Single and paired changes in a nanobody designed against a CRM domain protein

The target is a CRM domain-containing protein from Desulfobacteraceae, or possibly one domain of it: MILERENIVFLKGAQRKYLRGLAHNYNPAAFVGHKGITDSLINEINDALEACELIKVKFVDFKERKIKSMMALDIAEKTDSHLAGLIGHVAFYYRQHKDQGKRKIVLP

The starting binder is a 119-residue nanobody: DVQLVESGGGLVQAGGSLRLSCAASGFTFSKYFMYWGRQAPGKGREWVSIINSGGDHTAYASSVKGRFTISRDNAKNTLYLQMNNLKPEDTALYYCARNGTPDGTFGYWGQGTQVTVSS

Structure prediction before any mutation:
């Protein structure tokens, strides 16, 4: 059976703070609406992570913080990415590019 | 094929309880976060509760927190929603869901089970 990588969503606090600082002025790359986490959304997020390694995803019309937090963790698992934070309605995702020549971000 | 089949709905007096079940098949249930959602007449869908793959982390909408309990039995591929102290505003079609994945699987919703709470 496929083994889950233990550290896939694991970032240290300093790394999370660094990533949020880099993305402070980014526009959201994708939006989570009332339909939830669809295959279309996951594909959009994967494309954005492939292009940029660090993105924002905005939750639209979600009032329940704990629901958003759990959905944000679910997205990270489904995109094989790291959740660097959830601030208000915005989740920050990081995934290092597999092609070393395309990597733009060096974690502290 | 992925299947989600809800059961346990019905007509209940305000203050009463119901336990919903969602039988899952066609995928590795224990690897997925599972969701309960609902849709009241004339309203949009809302998320009610979420449980992670291992069952040790849960979240609830504020309108149901303290009254509803989500749980799962990964050995039986079954998701549950225990609903206590039901109110007329809980009247809705309740459905379980598995959200989509990078492997091309769509977000999946069951057909739903109707819960009607009389005053």

The site combines a mostly helical stretch of the target, from Phe62 to Lys78, with a loop around Ile37. Binder Phe33 and Tyr35 in CDR1, and Ile50, His57 and Ala59 in CDR2, face the helix, where target Ile67, Met70, Met71 and Leu73 form a nonpolar patch among charged residues. The framework meets target Phe62 and Glu64, and CDR3 reaches the loop. Numbering is sequential along each chain and follows no antibody scheme. All structures and binding outcomes here are computed predictions, not measurements.

With F33I in CDR1, the modelled interaction gets much weaker than in the starting design, which remains the running best. Binder Phe33 rests against target Met70, Leu73 and Asp74, whereas the variant cannot be placed reliably. A branched side chain may be a poor substitute for a flat ring here.

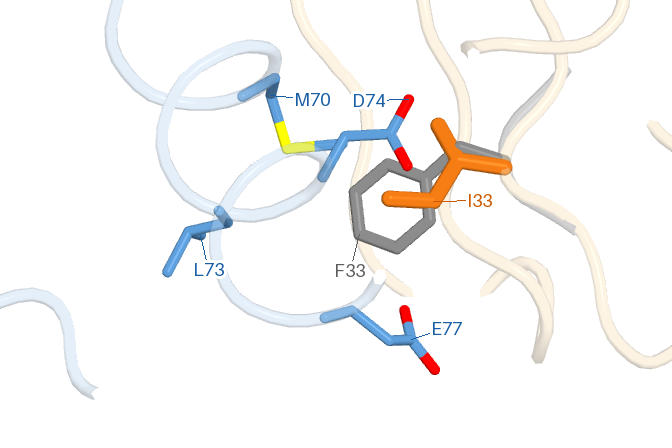
F33I laid onto the earlier pose, with the old side chain gray, the new one orange and target Met70, Leu73, Asp74 and Glu77 blue. The close-ups each come from a single predicted structure, whose polar contacts are dashed; the description keeps to bonds found in a majority of the models.

F33M also underperforms in silico by a wide margin and is dropped. It yields no dependable binding geometry. Methionine is flexible and unbranched, so hydrophobicity alone seems insufficient to replace the ring.

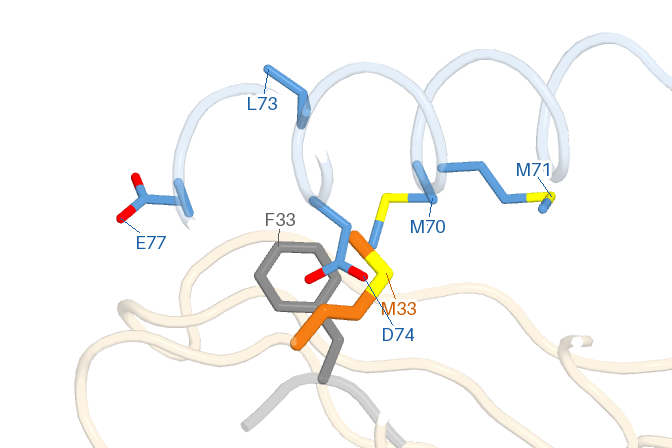
F33M beside target Met70, Met71, Leu73, Asp74 and Glu77.

Y35W+I51W is predicted to destabilize the complex greatly and is not kept. Binder Tyr35 touches target Met71 and hydrogen-bonds to target Asp74, while binder Ile51 in CDR2 only grazes target Met70. The variant's placement is uncertain. Losing the hydroxyl or adding two bulky rings could be responsible, but the changes cannot be separated.

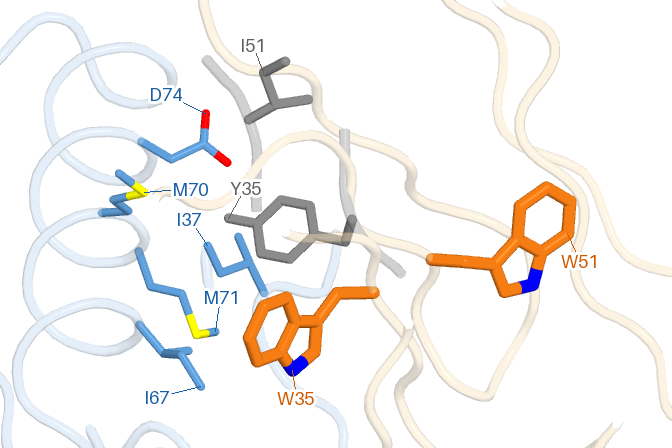
Y35W+I51W with target Ile37, Ile67, Met70, Met71 and Asp74.

For T101S in CDR3, the predicted effect is positive, and this variant becomes the running best. Threonine brushes target Asp39, and serine instead lightly touches target Lys35 and Ile37. Elsewhere, binder Tyr32 gains contact with target Lys78, and binder Ser53 hydrogen-bonds to target Glu77. Removing a methyl group may let the binder settle more favorably.

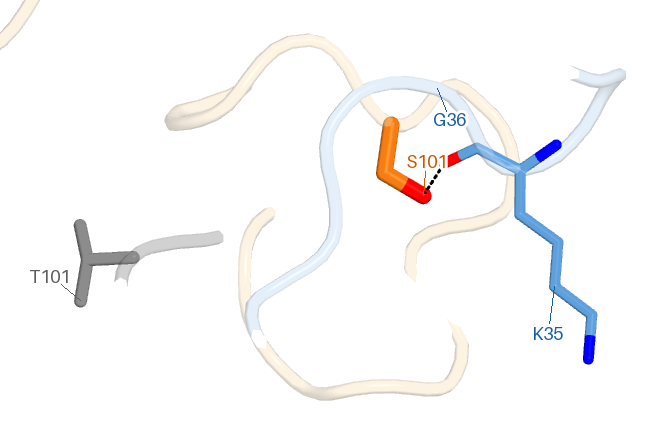
T101S near target Lys35 and Gly36, with the old binder laid onto the new pose.

Y32F+F106E outperforms the running best in silico, and both changes are carried forward. Binder residue 32 in CDR1 lies against target Lys78 with or without its hydroxyl. In CDR3, Phe106 leans on target Lys35, whereas Glu106 skims target Thr38, Asp39 and Ser40. Glutamate may suit this polar edge, although neither change can be credited alone.

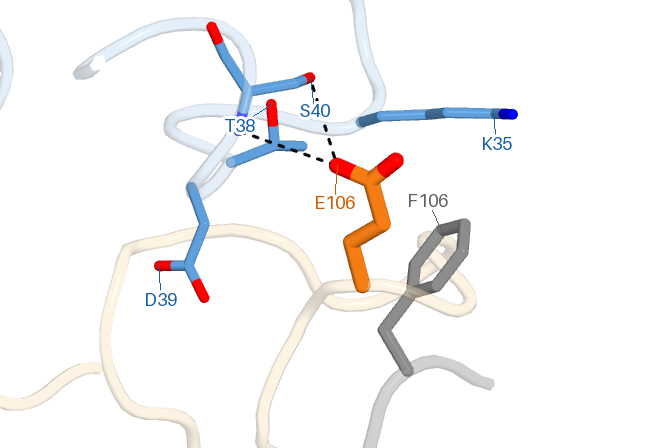
F106E with target Lys35, Thr38, Asp39 and Ser40.

I50Y in CDR2 has a strongly negative predicted effect and is set aside. Tyrosine keeps isoleucine's contacts with target Ile67 and Met70, reaches Met71 and hydrogen-bonds to Asp74. However, the binder shifts, and its Tyr35 loses those same links to target Met71 and Asp74. The larger ring appears to gain contacts at its neighbor's expense.

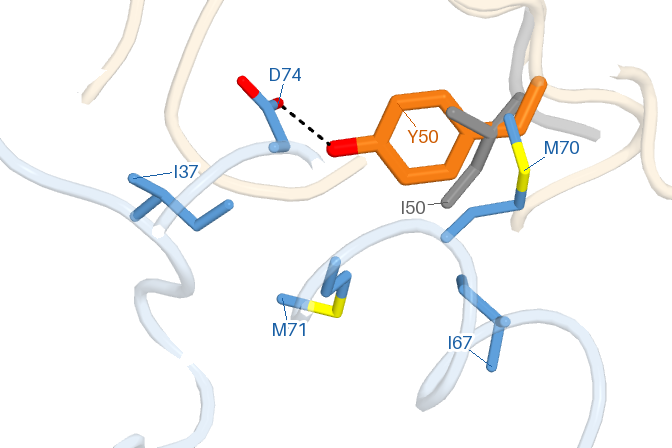
I50Y among target Ile37, Ile67, Met70, Met71 and Asp74.

P102L in CDR3 is predicted to stabilize the complex and joins the running best. Proline makes only glancing contact with target His34 and Lys35, while leucine lies against Lys35 and forms a backbone hydrogen bond with it. Binder Ser101 also gains a backbone bond to target Ile37 and contact with Thr38, although some packing along the helix is lost or rearranged. Unlike proline, leucine has an amide hydrogen and a freer backbone, which plausibly helps the two loops pair.

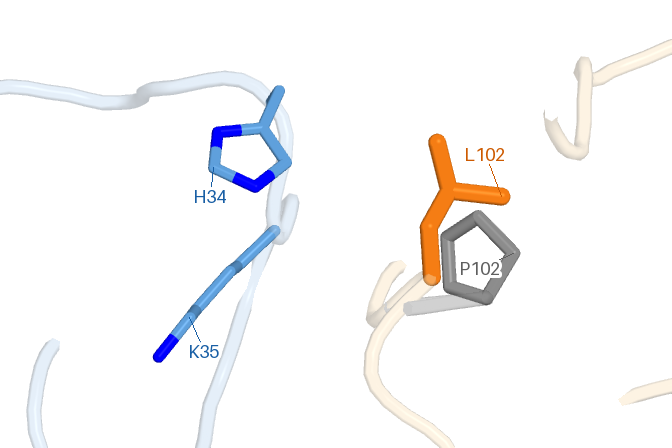
P102L beside target His34 and Lys35.

With I50G, the modelled interaction gets weaker, so isoleucine stays. Glycine loses the packing against target Ile67 and scarcely reaches Met70, and binder Gly100 loses its backbone bond to target Ile37. Binder Tyr35 picks up contacts with both target methionines, but these apparently do not make up for the missing side chain.

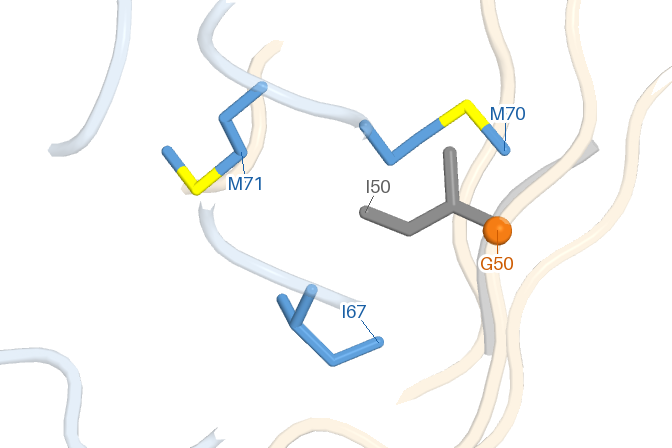
I50G with target Ile67, Met70 and Met71.

F33I, now made in the updated running best, again has a large negative predicted effect and is discarded. Binder Phe33 here spans target Met70, Leu73, Asp74 and Glu77, and without it no reliable arrangement emerges. The changes adopted so far do not seem to reduce dependence on this ring.

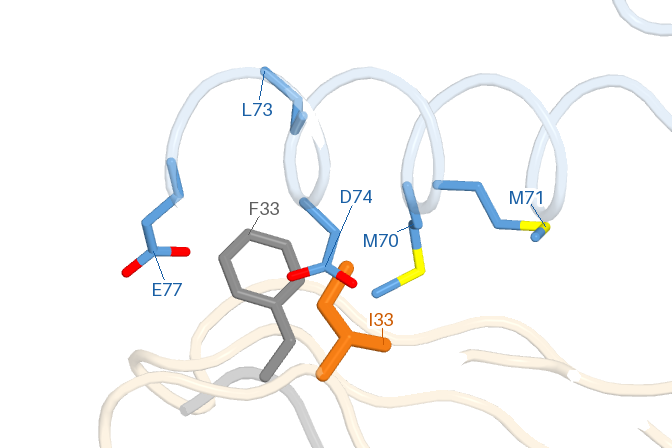
F33I with target Met70, Met71, Leu73, Asp74 and Glu77.

K31T in CDR1 leaves the modelled interaction about the same and is not adopted. Lysine only brushes target Glu77, and threonine has no consistent partner. Some packing is gained elsewhere while backbone bonds to target Ile37 are lost. The lysine's charge probably contributes little.

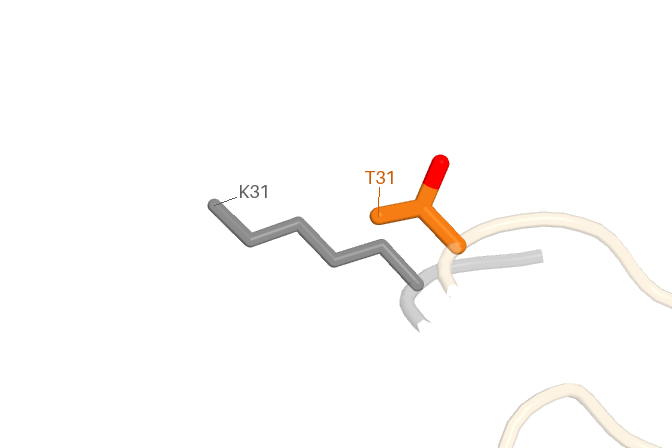
K31T, with no target residue close enough to be drawn.

For G100Y in CDR3, the predicted effect is roughly neutral, and the running best is unchanged. Glycine's backbone bond to target Ile37 gives way to ring contacts with target Phe62 and Ile67, while binder Trp47 trades target Met71 for Glu64. There appears to be room for a large residue, with gains and losses cancelling.

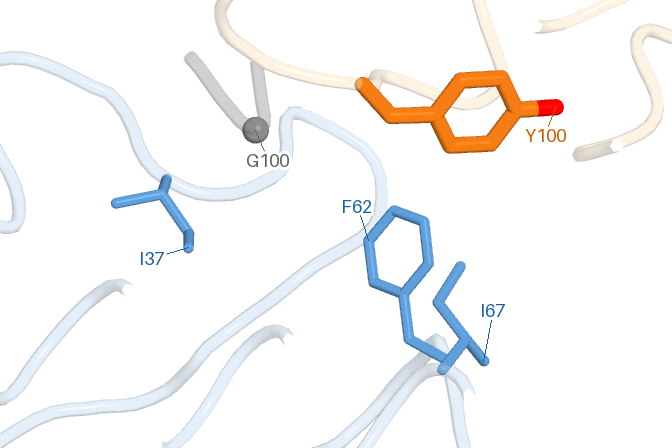
G100Y with target Ile37, Phe62 and Ile67.

T58Q in CDR2 performs about as well in silico as the running best and is not retained. Both residues make only marginal contact with target Met70, suggesting that this side chain matters little to the interface. A hydrogen bond from binder Ser53 to target Glu77 appears without evident benefit.

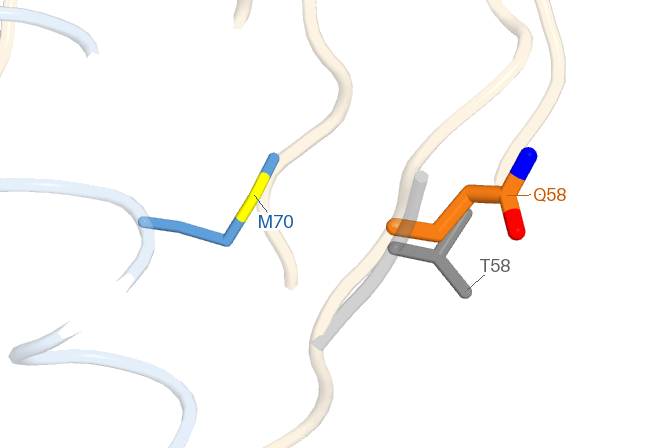
T58Q near target Met70.

I50L+S101D makes the modelled interaction much weaker and is dropped. Binder Leu50 still meets target Ile67 and Met70. Binder Asp101 keeps contact with target Thr38 but lacks serine's backbone bond to Ile37, and packing on the helix thins elsewhere. The cause could be leucine's different branching, a negative charge not far from target Asp39, or both.

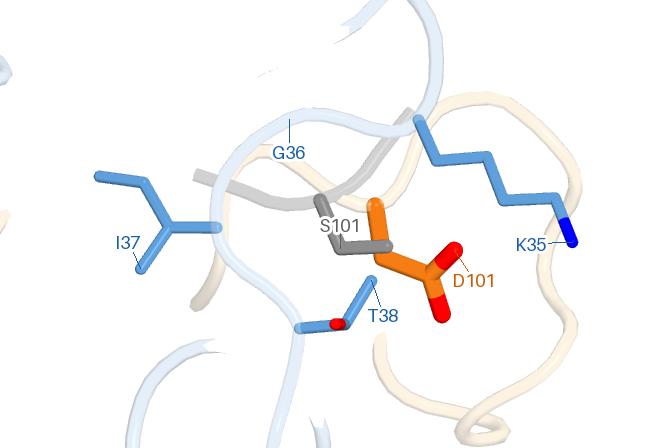
S101D beside target Lys35, Gly36, Ile37 and Thr38.

I51R+A59S, both in CDR2, is predicted to destabilize the complex severely, and neither change is kept. Binder Ala59 nestles against target Lys66, Ile67 and Met70, whereas serine only grazes Lys66 and Met70. Binder Arg51 loses isoleucine's faint touch on target Met70. The binder shifts, and its Ser62 loses a backbone hydrogen bond to target Glu64. A hydroxyl may be unwelcome on the nonpolar patch, or arginine may disturb CDR2.

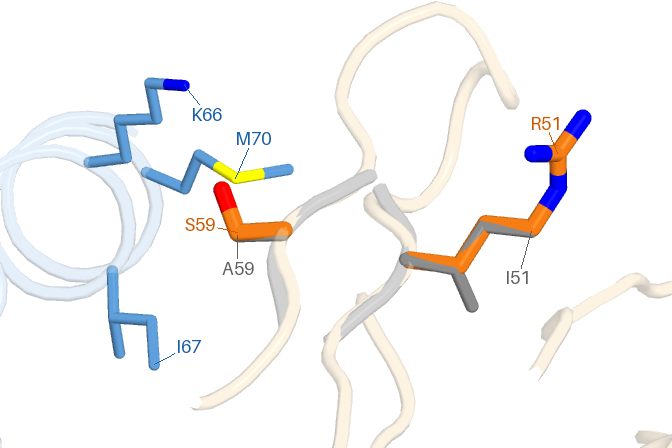
I51R+A59S near target Lys66, Ile67 and Met70, with the old binder laid onto the new pose.

A59M alone underperforms heavily in silico, so alanine remains. Methionine still touches target Lys66 and Met70 but loses Ile67, and binder Ser101 loses contact with target Thr38. These modest differences do not fully explain the drop, though a longer side chain may hold CDR2 away from the helix.

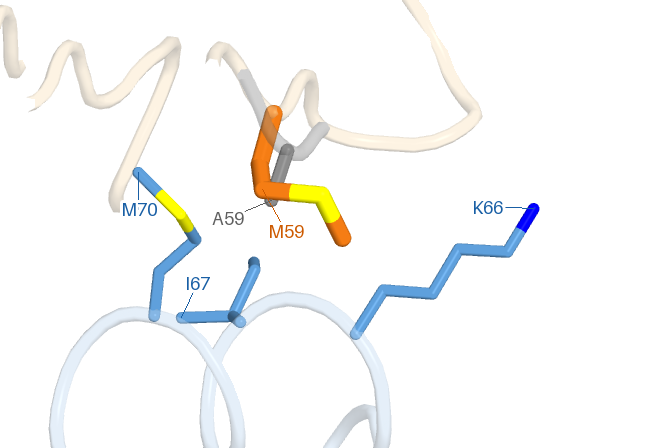
A59M with target Lys66, Ile67 and Met70.

The predicted effect of A59Y is likewise strongly negative, and it is set aside. Alanine's close fit against the helix is replaced by a complex that cannot be modelled with confidence, consistent with too little space for a ring.

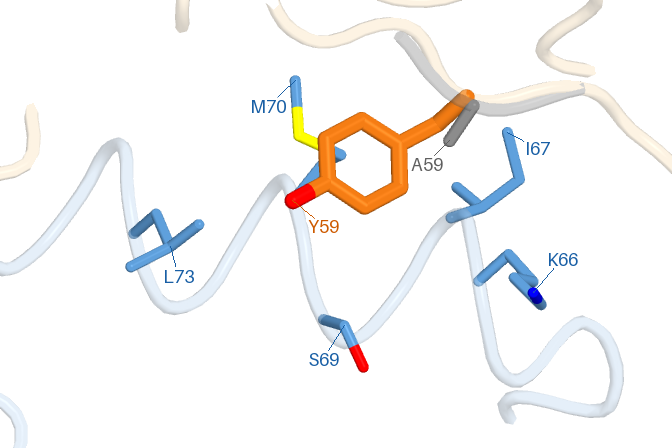
A59Y laid onto the earlier pose, with target Lys66, Ile67, Ser69, Met70 and Leu73.

With H57Q+A59I, the modelled interaction gets weaker, and the running best stands. Binder His57 rests on target Met70, while glutamine only skims Met70 and Leu73. Binder Ile59 keeps alanine's partners, but framework Trp47 loses target Met71 and framework Ser62 loses its hydrogen bonds to target Glu64. Added bulk at binder position 59 may again contribute, though the histidine's removal could matter too.

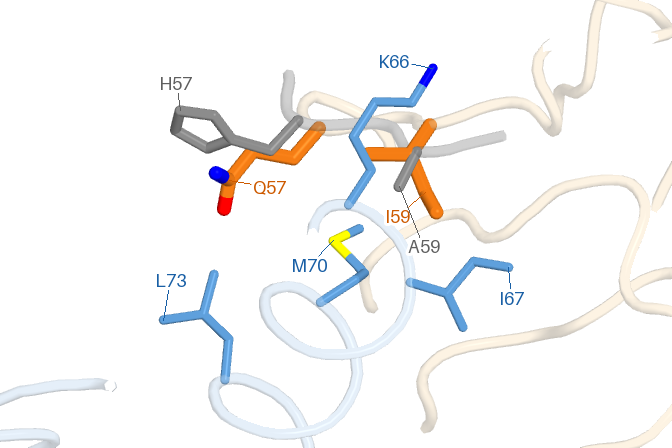
H57Q+A59I with target Lys66, Ile67, Met70 and Leu73.

G100R is predicted to destabilize the complex greatly and is not adopted. Arginine keeps the backbone bond to target Ile37 and adds contacts with Phe62 and Met71, but binder Ala59 loses target Ile67 and Met70. Since tyrosine is tolerated here, size alone is an unlikely cause. Placing a charge among nonpolar residues is a more plausible one.

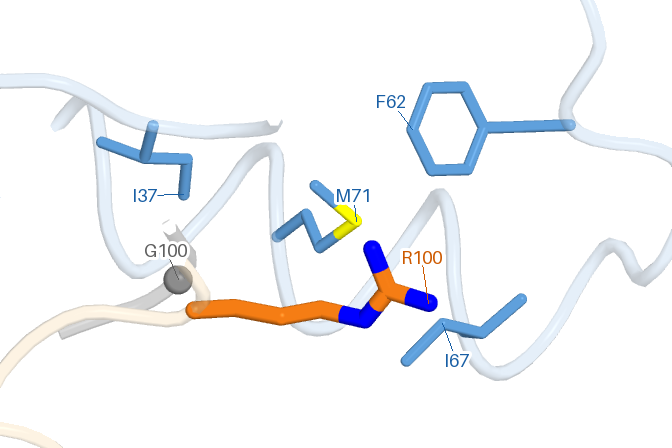
G100R among target Ile37, Phe62, Ile67 and Met71.

The best design overall carries Y32F+T101S+P102L+F106E, has a confidently predicted interface and far outperforms the start in silico: DVQLVESGGGLVQAGGSLRLSCAASGFTFSKFFMYWGRQAPGKGREWVSIINSGGDHTAYASSVKGRFTISRDNAKNTLYLQMNNLKPEDTALYYCARNGSLDGTEGYWGQGTQVTVSS

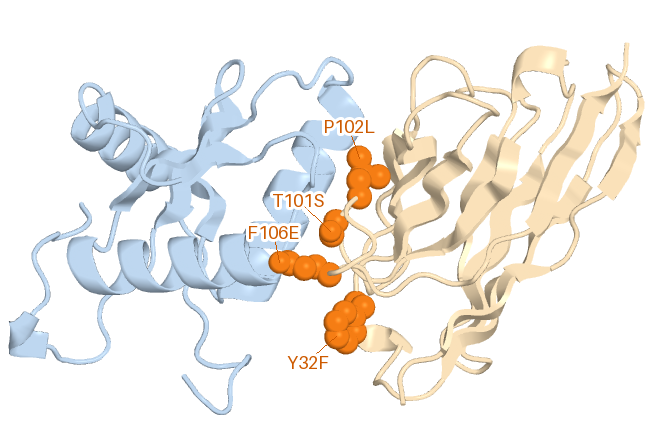
The whole final complex, with the target pale blue, the binder pale orange and side chains that differ from the start as orange spheres.

The predictions favor a binder that fits closely around target Met70. They favor the aromatic ring of binder Phe33 over isoleucine or methionine, a medium-sized nonpolar isoleucine at position 50 over glycine or tyrosine, and a small alanine at position 59. Around this core, binder Tyr35 hydrogen-bonds to target Asp74, binder His57 and Trp47 cover target Met70 and Met71 respectively, and binder Ser62 bonds to target Glu64, although none of these supporting residues is varied alone.

At the target loop, the predictions favor backbone pairing of binder positions 100 to 102 with target Ile37 and Lys35, with serine at 101 and leucine rather than proline at 102. Binder Asp103 adds a salt bridge to target Lys35. Binder Phe32 and Glu106 are favored as a pair, even though the glutamate sits near the like charge of target Asp39, and binder positions 31 and 58 tolerate the changes tried. The predictions argue against removing the ring at binder position 33, greatly resizing position 50, enlarging position 59 or placing arginine at position 100. New contacts appear to offer little when they displace existing ones on the helix.